The target was a resolvase/invertase-type recombinase catalytic domain-containing protein from Kribbella: MTGGLAMGRRGPALLPAVLTFELTALGVYPQPFVLGYVDAARLPTADAVPETRAAISQYAAAEALTLGNIYVDYPGLGESSFRALLIAVQRYNPLQVLVPSLDHVDDHSPGGRLEILLHTTVAVRPLDGGRR

The starting design was a 93-residue minibinder: MKEILKRLLKLLDLLKEYAVEDIKEFNIAVWIVFRKIFDLLPGSSFDFSDYNFELFEIDGKLKVYVYRDDGSEVYDFEEFIEKLKEIVKKYLQ

All structures and binding effects described here were predicted by computation, and none was measured.

The binder's first helix lay against target Leu19, Glu22, Leu23 and Leu26. Its second helix crossed target Val28, Phe33 and Tyr92, while its first strand met the target backbone at Asn69 and Ile70. Each variant was compared with the parent sequence, the best design up to that point. Residues belong to the binder unless labeled as the target's.

## Variant 1

Leu14Pro with Leu15Met left predicted binding about level. Met15 preserved the packing on target Leu19, whereas Pro14 gave up target Val18 and Leu19. New hydrophobic contacts from Ala29 and Val33 may have compensated. Neither change was kept.

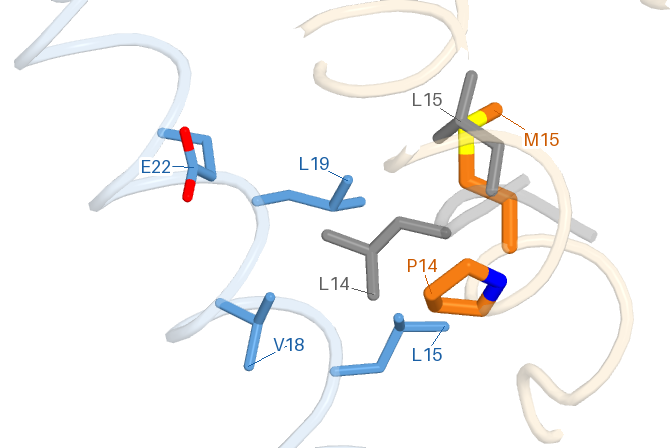
Leu14Pro and Leu15Met beside target Val18 and Leu19, with old side chains gray, new ones orange and target residues blue. Here and below, any dashes link polar atoms that lie close in one sampled model; the discussion ignores those that don't recur across predictions.

## Variant 2

Arg7Leu, Asn27Ile, Ile28Leu and Phe53Met together caused a large predicted loss. The original residues had touched target Glu22, Tyr92, Phe33 and Asn69, respectively. The variant could not be placed reliably, so the cause remained unclear.

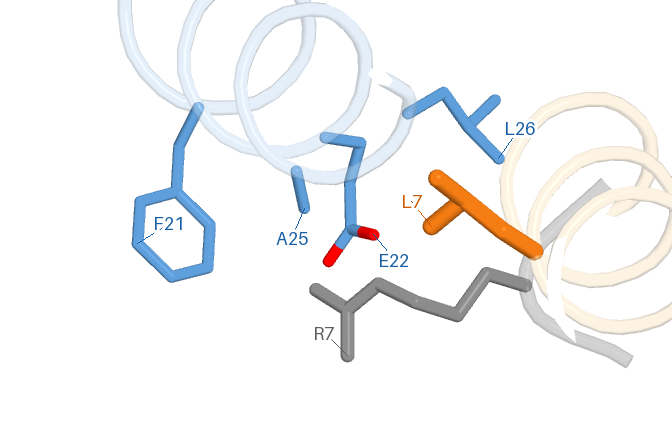
Arg7Leu, overlaid on the parent's pose, near target Glu22 and Leu26.

## Variant 3

Glu25Ala with Lys36His was essentially neutral in the calculation and was not adopted. Glu25 had only grazed the target. His36 replaced a hydrogen bond to the backbone of target Leu26 with packing on that residue, perhaps an even exchange.

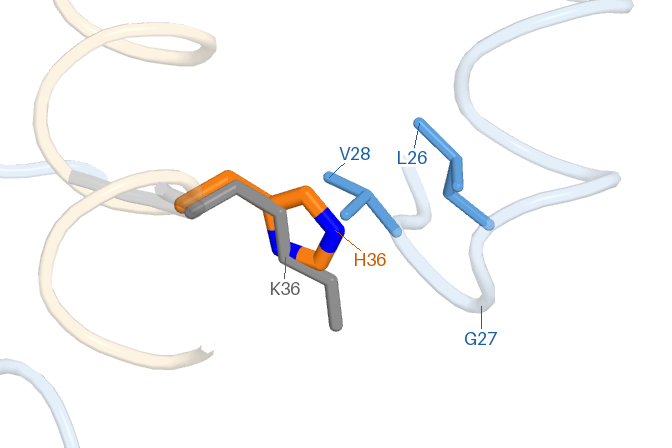
Lys36His beside target Leu26 and Val28.

## Variant 4

Ile4Lys with Phe53Ala was disfavored by the calculation, and its binding position was uncertain. Lysine put a charge where Ile4 had packed on target Leu26. Phe53 had bonded to target Asn69 through its backbone, which alanine shares, so any harm there was probably indirect.

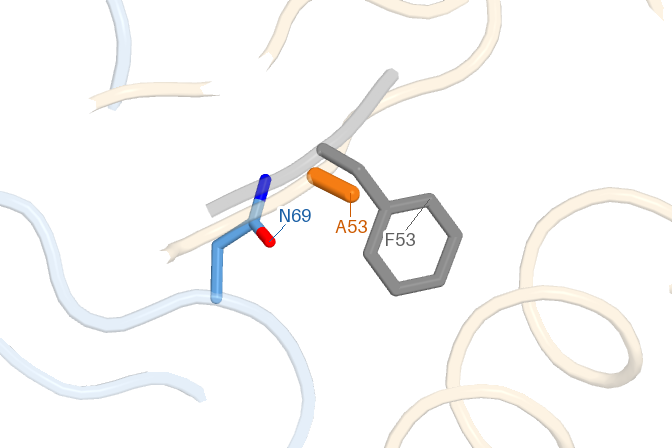
Phe53Ala near target Asn69.

## Variant 5

Asn27Ile with Asn52His brought a large predicted loss. Asn27 had rested on target Tyr92, while Asn52 had packed on target Asn69 and hydrogen-bonded to the backbone of target Ile70. Without a dependable model of the complex, neither change could be singled out.

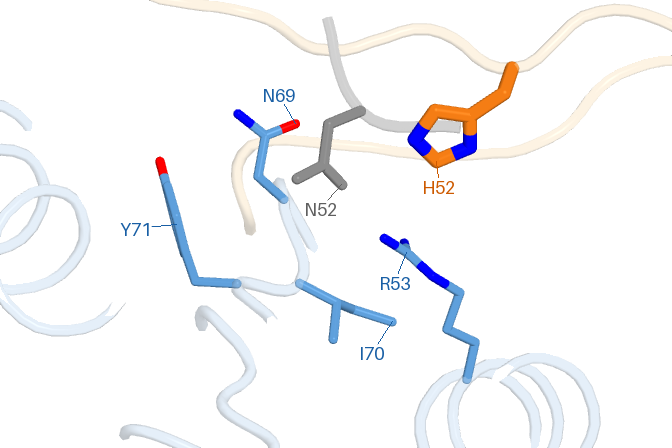
Asn52His, overlaid on the parent's pose, near target Asn69 and Ile70.

## Variant 6

Leu11Glu with Asn52Val was strongly disfavored by the calculation, which found no reliable arrangement. Glutamate introduced a negative charge where Leu11 had packed on target Glu22, Leu23 and Leu26, and valine lacked asparagine's hydrogen-bonding amide. Either could explain the result.

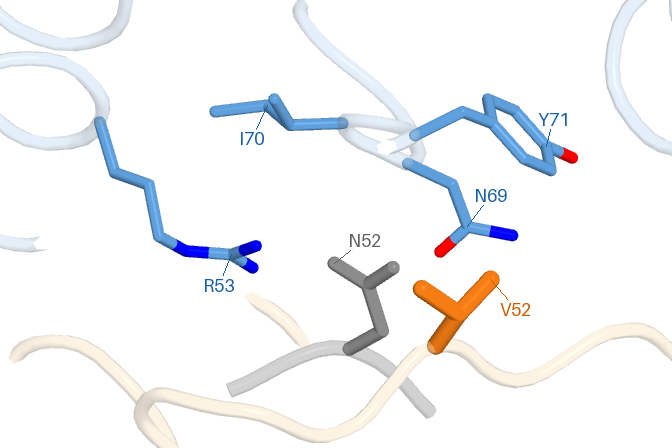
Asn52Val near target Asn69 and Ile70.

## Variant 7

Ile28Tyr with Asp50Gln gave a predicted gain and became the parent sequence. Tyr28 stayed on target Phe33 and traded target Tyr92 for Pro12. Asp50 had only brushed target Arg53, but the longer Gln50 packed on it and on target Pro50, hydrogen-bonding to the proline's backbone. Greater reach at either position may have helped.

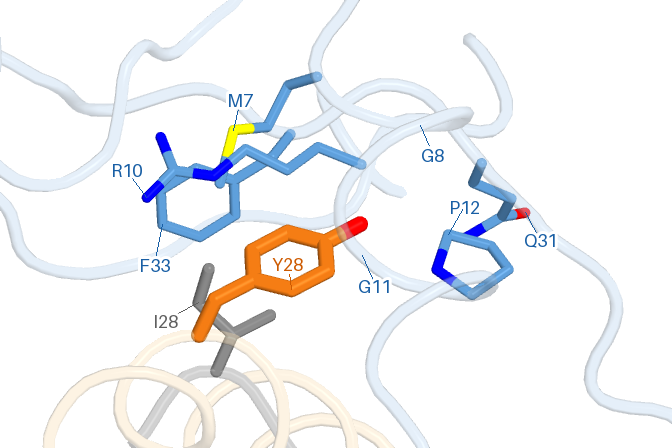
Ile28Tyr beside target Pro12 and Phe33.

## Variant 8

Arg7Glu, Leu11Val, Arg35Trp and Lys36Val produced a large predicted loss. Glu7 lost the salt bridge to target Glu22, and the shorter Val11 left target Leu23 and Leu26. The binder shifted, and new packing by Trp35 on target Thr66 and Val36 on target Leu23 apparently failed to compensate.

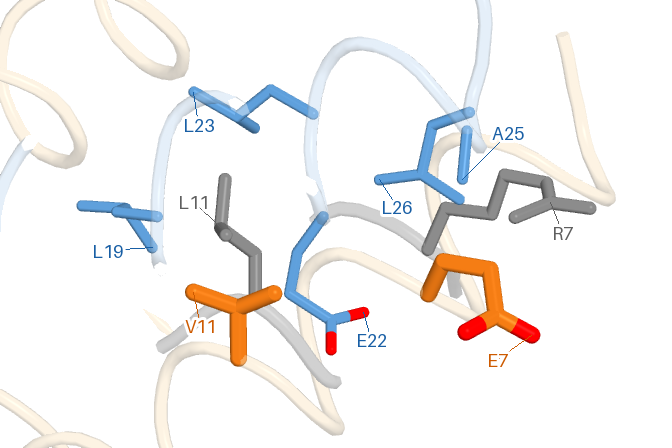
Arg7Glu and Leu11Val near target Glu22, Leu23 and Leu26.

## Variant 9

Asn27Gln alone was favored by the calculation and was carried forward. Asn27 had both packed on and hydrogen-bonded to target Tyr92. Gln27 kept only the packing, but neighboring Tyr28 now packed on that tyrosine and bonded to its backbone. The extra methylene may have let the helix settle more favorably.

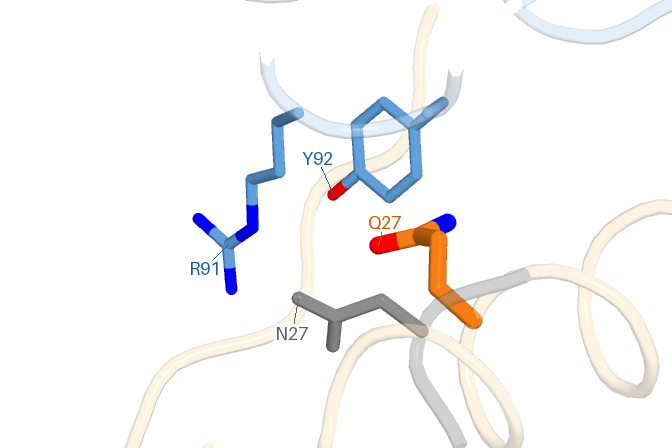
Asn27Gln beside target Arg91 and Tyr92.

## Variant 10

A large predicted loss followed Tyr18Ile with Glu54Gly. Ile18 touched target Leu19 in place of Pro16 and Val18. Gly54 surrendered a salt bridge to target Arg91 and a hydrogen bond to target Tyr92, and its flexibility may also have loosened the strand.

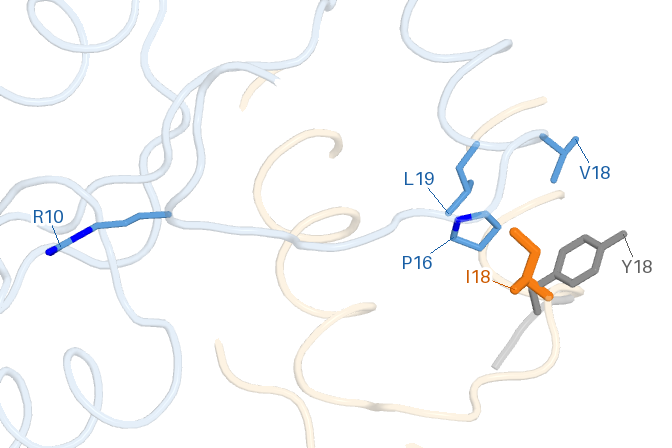
Tyr18Ile near target Pro16, Val18 and Leu19.

## Variant 11

The calculation disfavored the combination of Arg7Gln, Phe53Leu, Glu57Ile and Asp69Asn. Gln7 lost the salt bridge to target Glu22, and Asn69 lost the hydrogen bond to target Tyr74. Leu53 retained its backbone bond, and position 57 stayed outside the interface. The missing polar contacts offered a plausible explanation.

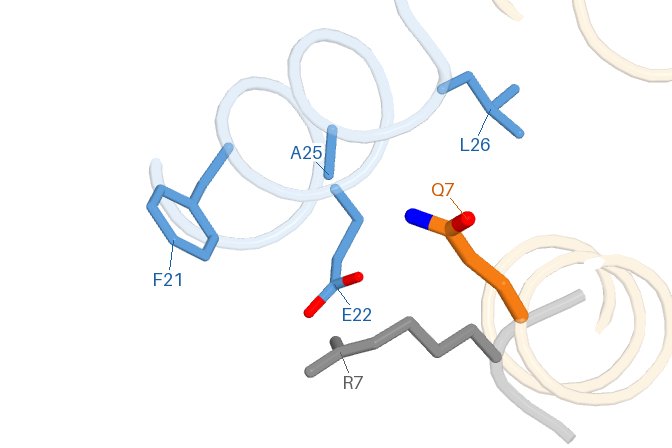
Arg7Gln near target Glu22, Ala25 and Leu26.

## Variant 12

Tyr28Thr with Ile32Val led to a predicted loss. Val32 still packed on target Val28 and Thr66. Thr28 kept target Phe33 but no longer reached target Tyr92, suggesting that the tyrosine's size had been useful.

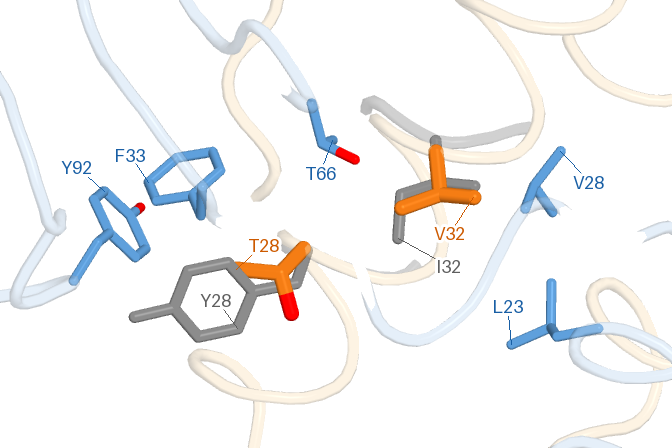
Tyr28Thr and Ile32Val near target Val28, Phe33, Thr66 and Tyr92.

## Variant 13

Arg7Lys with Arg35Asn yielded a predicted gain, and both changes were kept. Lys7 packed on target Ala25 and Leu26 without the salt bridge to target Glu22, so that bridge was evidently dispensable here. The compact Asn35 preserved the hydrogen bond to the backbone of target Leu67. It may have allowed a closer approach, since Phe38 now packed on target Ser57 and Ser49 bonded to target Arg53.

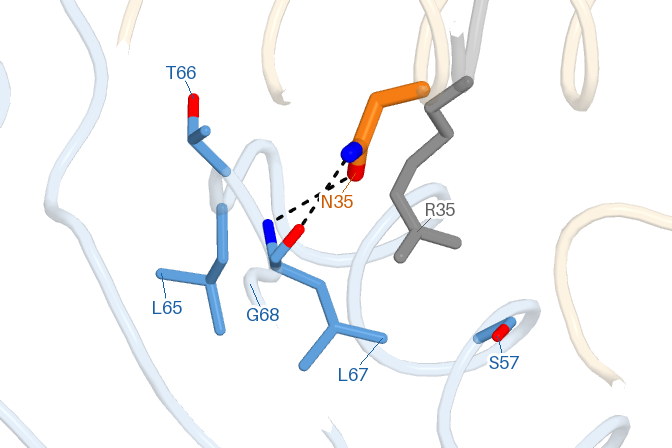
Arg35Asn beside target Thr66, Leu67 and Gly68.

## Variant 14

Arg68Lys was strongly disfavored by the calculation. The charge was conserved, and neither side chain made lasting contact with the target, so the interface offered no explanation.

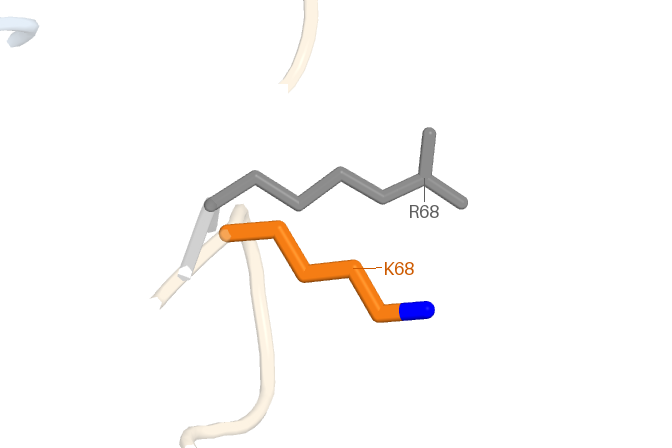
Arg68Lys, with no target residue close enough to show.

## Variant 15

Trp31Glu with Asp39Thr resulted in a large predicted loss. Trp31 had spanned target Phe33, Gly68, Asn69 and Tyr92. Glu31 added hydrogen bonds to target Tyr71 and Tyr92 but lost Phe33, and the binder moved. Position 39 remained marginal, suggesting that polar bonds were a poor substitute for the broad indole ring.

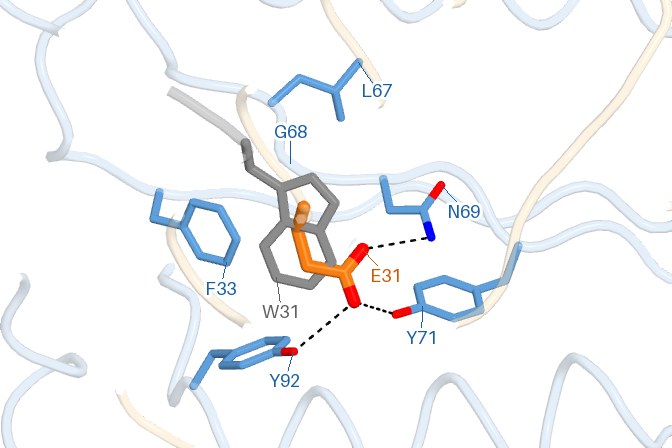
Trp31Glu among target Phe33, Asn69, Tyr71 and Tyr92.

## Variant 16

Met1Ser, Glu17Lys, Val20Gly and Asp39Arg together made a predicted gain and supplied the next parent sequence. Positions 1 and 20 had no steady target contact before or after. Lys17 formed a new salt bridge with target Glu22. Arg39 packed on target Ala61, which aspartate had scarcely touched, and hydrogen-bonded to the backbone of target Leu65. These long, basic side chains were the likeliest contributors, though neither was tested alone.

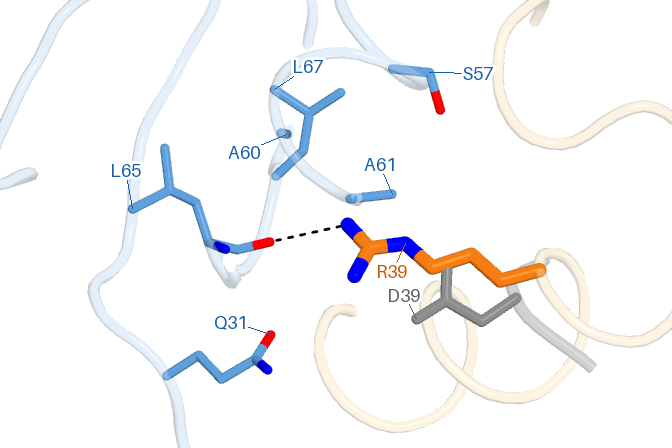
Asp39Arg beside target Ala61 and Leu65.

## Variant 17

Ser72Val incurred a large predicted loss. Neither residue engaged the target directly. Elsewhere, Arg39 lost its bond to target Leu65 and Ile32 moved from target Pro30 to Thr66, but these shifts did not clearly account for so large an effect.

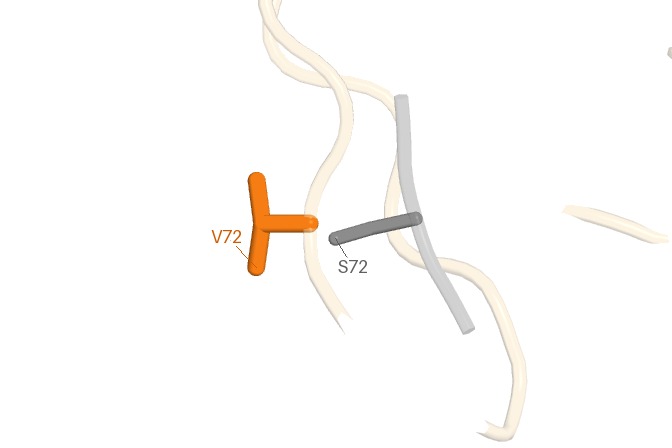
Ser72Val, with no target residue near enough to show.

## The resulting design and its site

Variant 16 was the best overall, with a confidently modeled interface and a large predicted gain over the start. It combined the changes from variants 7, 9, 13 and 16.

Its sequence was: SKEILKKLLKLLDLLKKYAGEDIKEFQYAVWIVFNKIFRLLPGSSFDFSQYNFELFEIDGKLKVYVYRDDGSEVYDFEEFIEKLKEIVKKYLQ

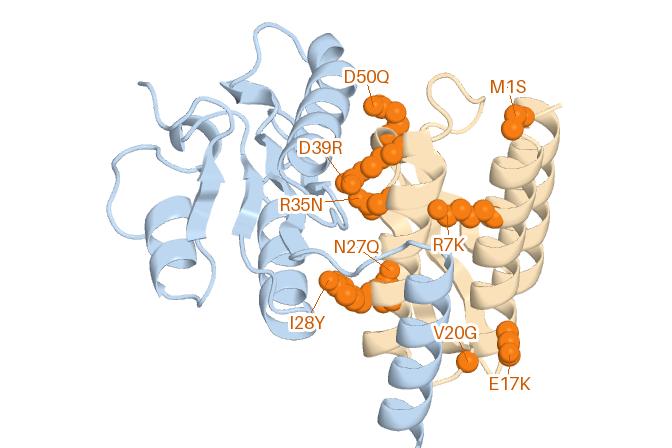
The final complex, with the target pale blue, the binder pale orange and changed side chains as orange spheres.

The predictions favored a hydrophobic first helix with basic residues alongside: Leu11 and Leu14 covered the target's leucine-rich patch and Val28, while Lys17 paired with target Glu22. On the second helix they favored large aromatics, Tyr28 and Trp31, against target Phe33, with Gln27 on target Tyr92. Polar side chains of suitable length bonded to the target backbone: Asn35 to Leu67, Arg39 to Leu65, Gln50 to Pro50 and Asn52 to Ile70. The backbone of Phe53 held target Asn69, and Glu54 and Asp69 bonded to target Tyr92 and Tyr74.

The calculation disfavored variants that shrank the aromatics, shortened or charged Leu11, or replaced Asn52, Phe53 or Glu54, although each carried other changes too. It also disfavored the lone changes Arg68Lys and Ser72Val, so even modest substitutions outside the interface called for caution.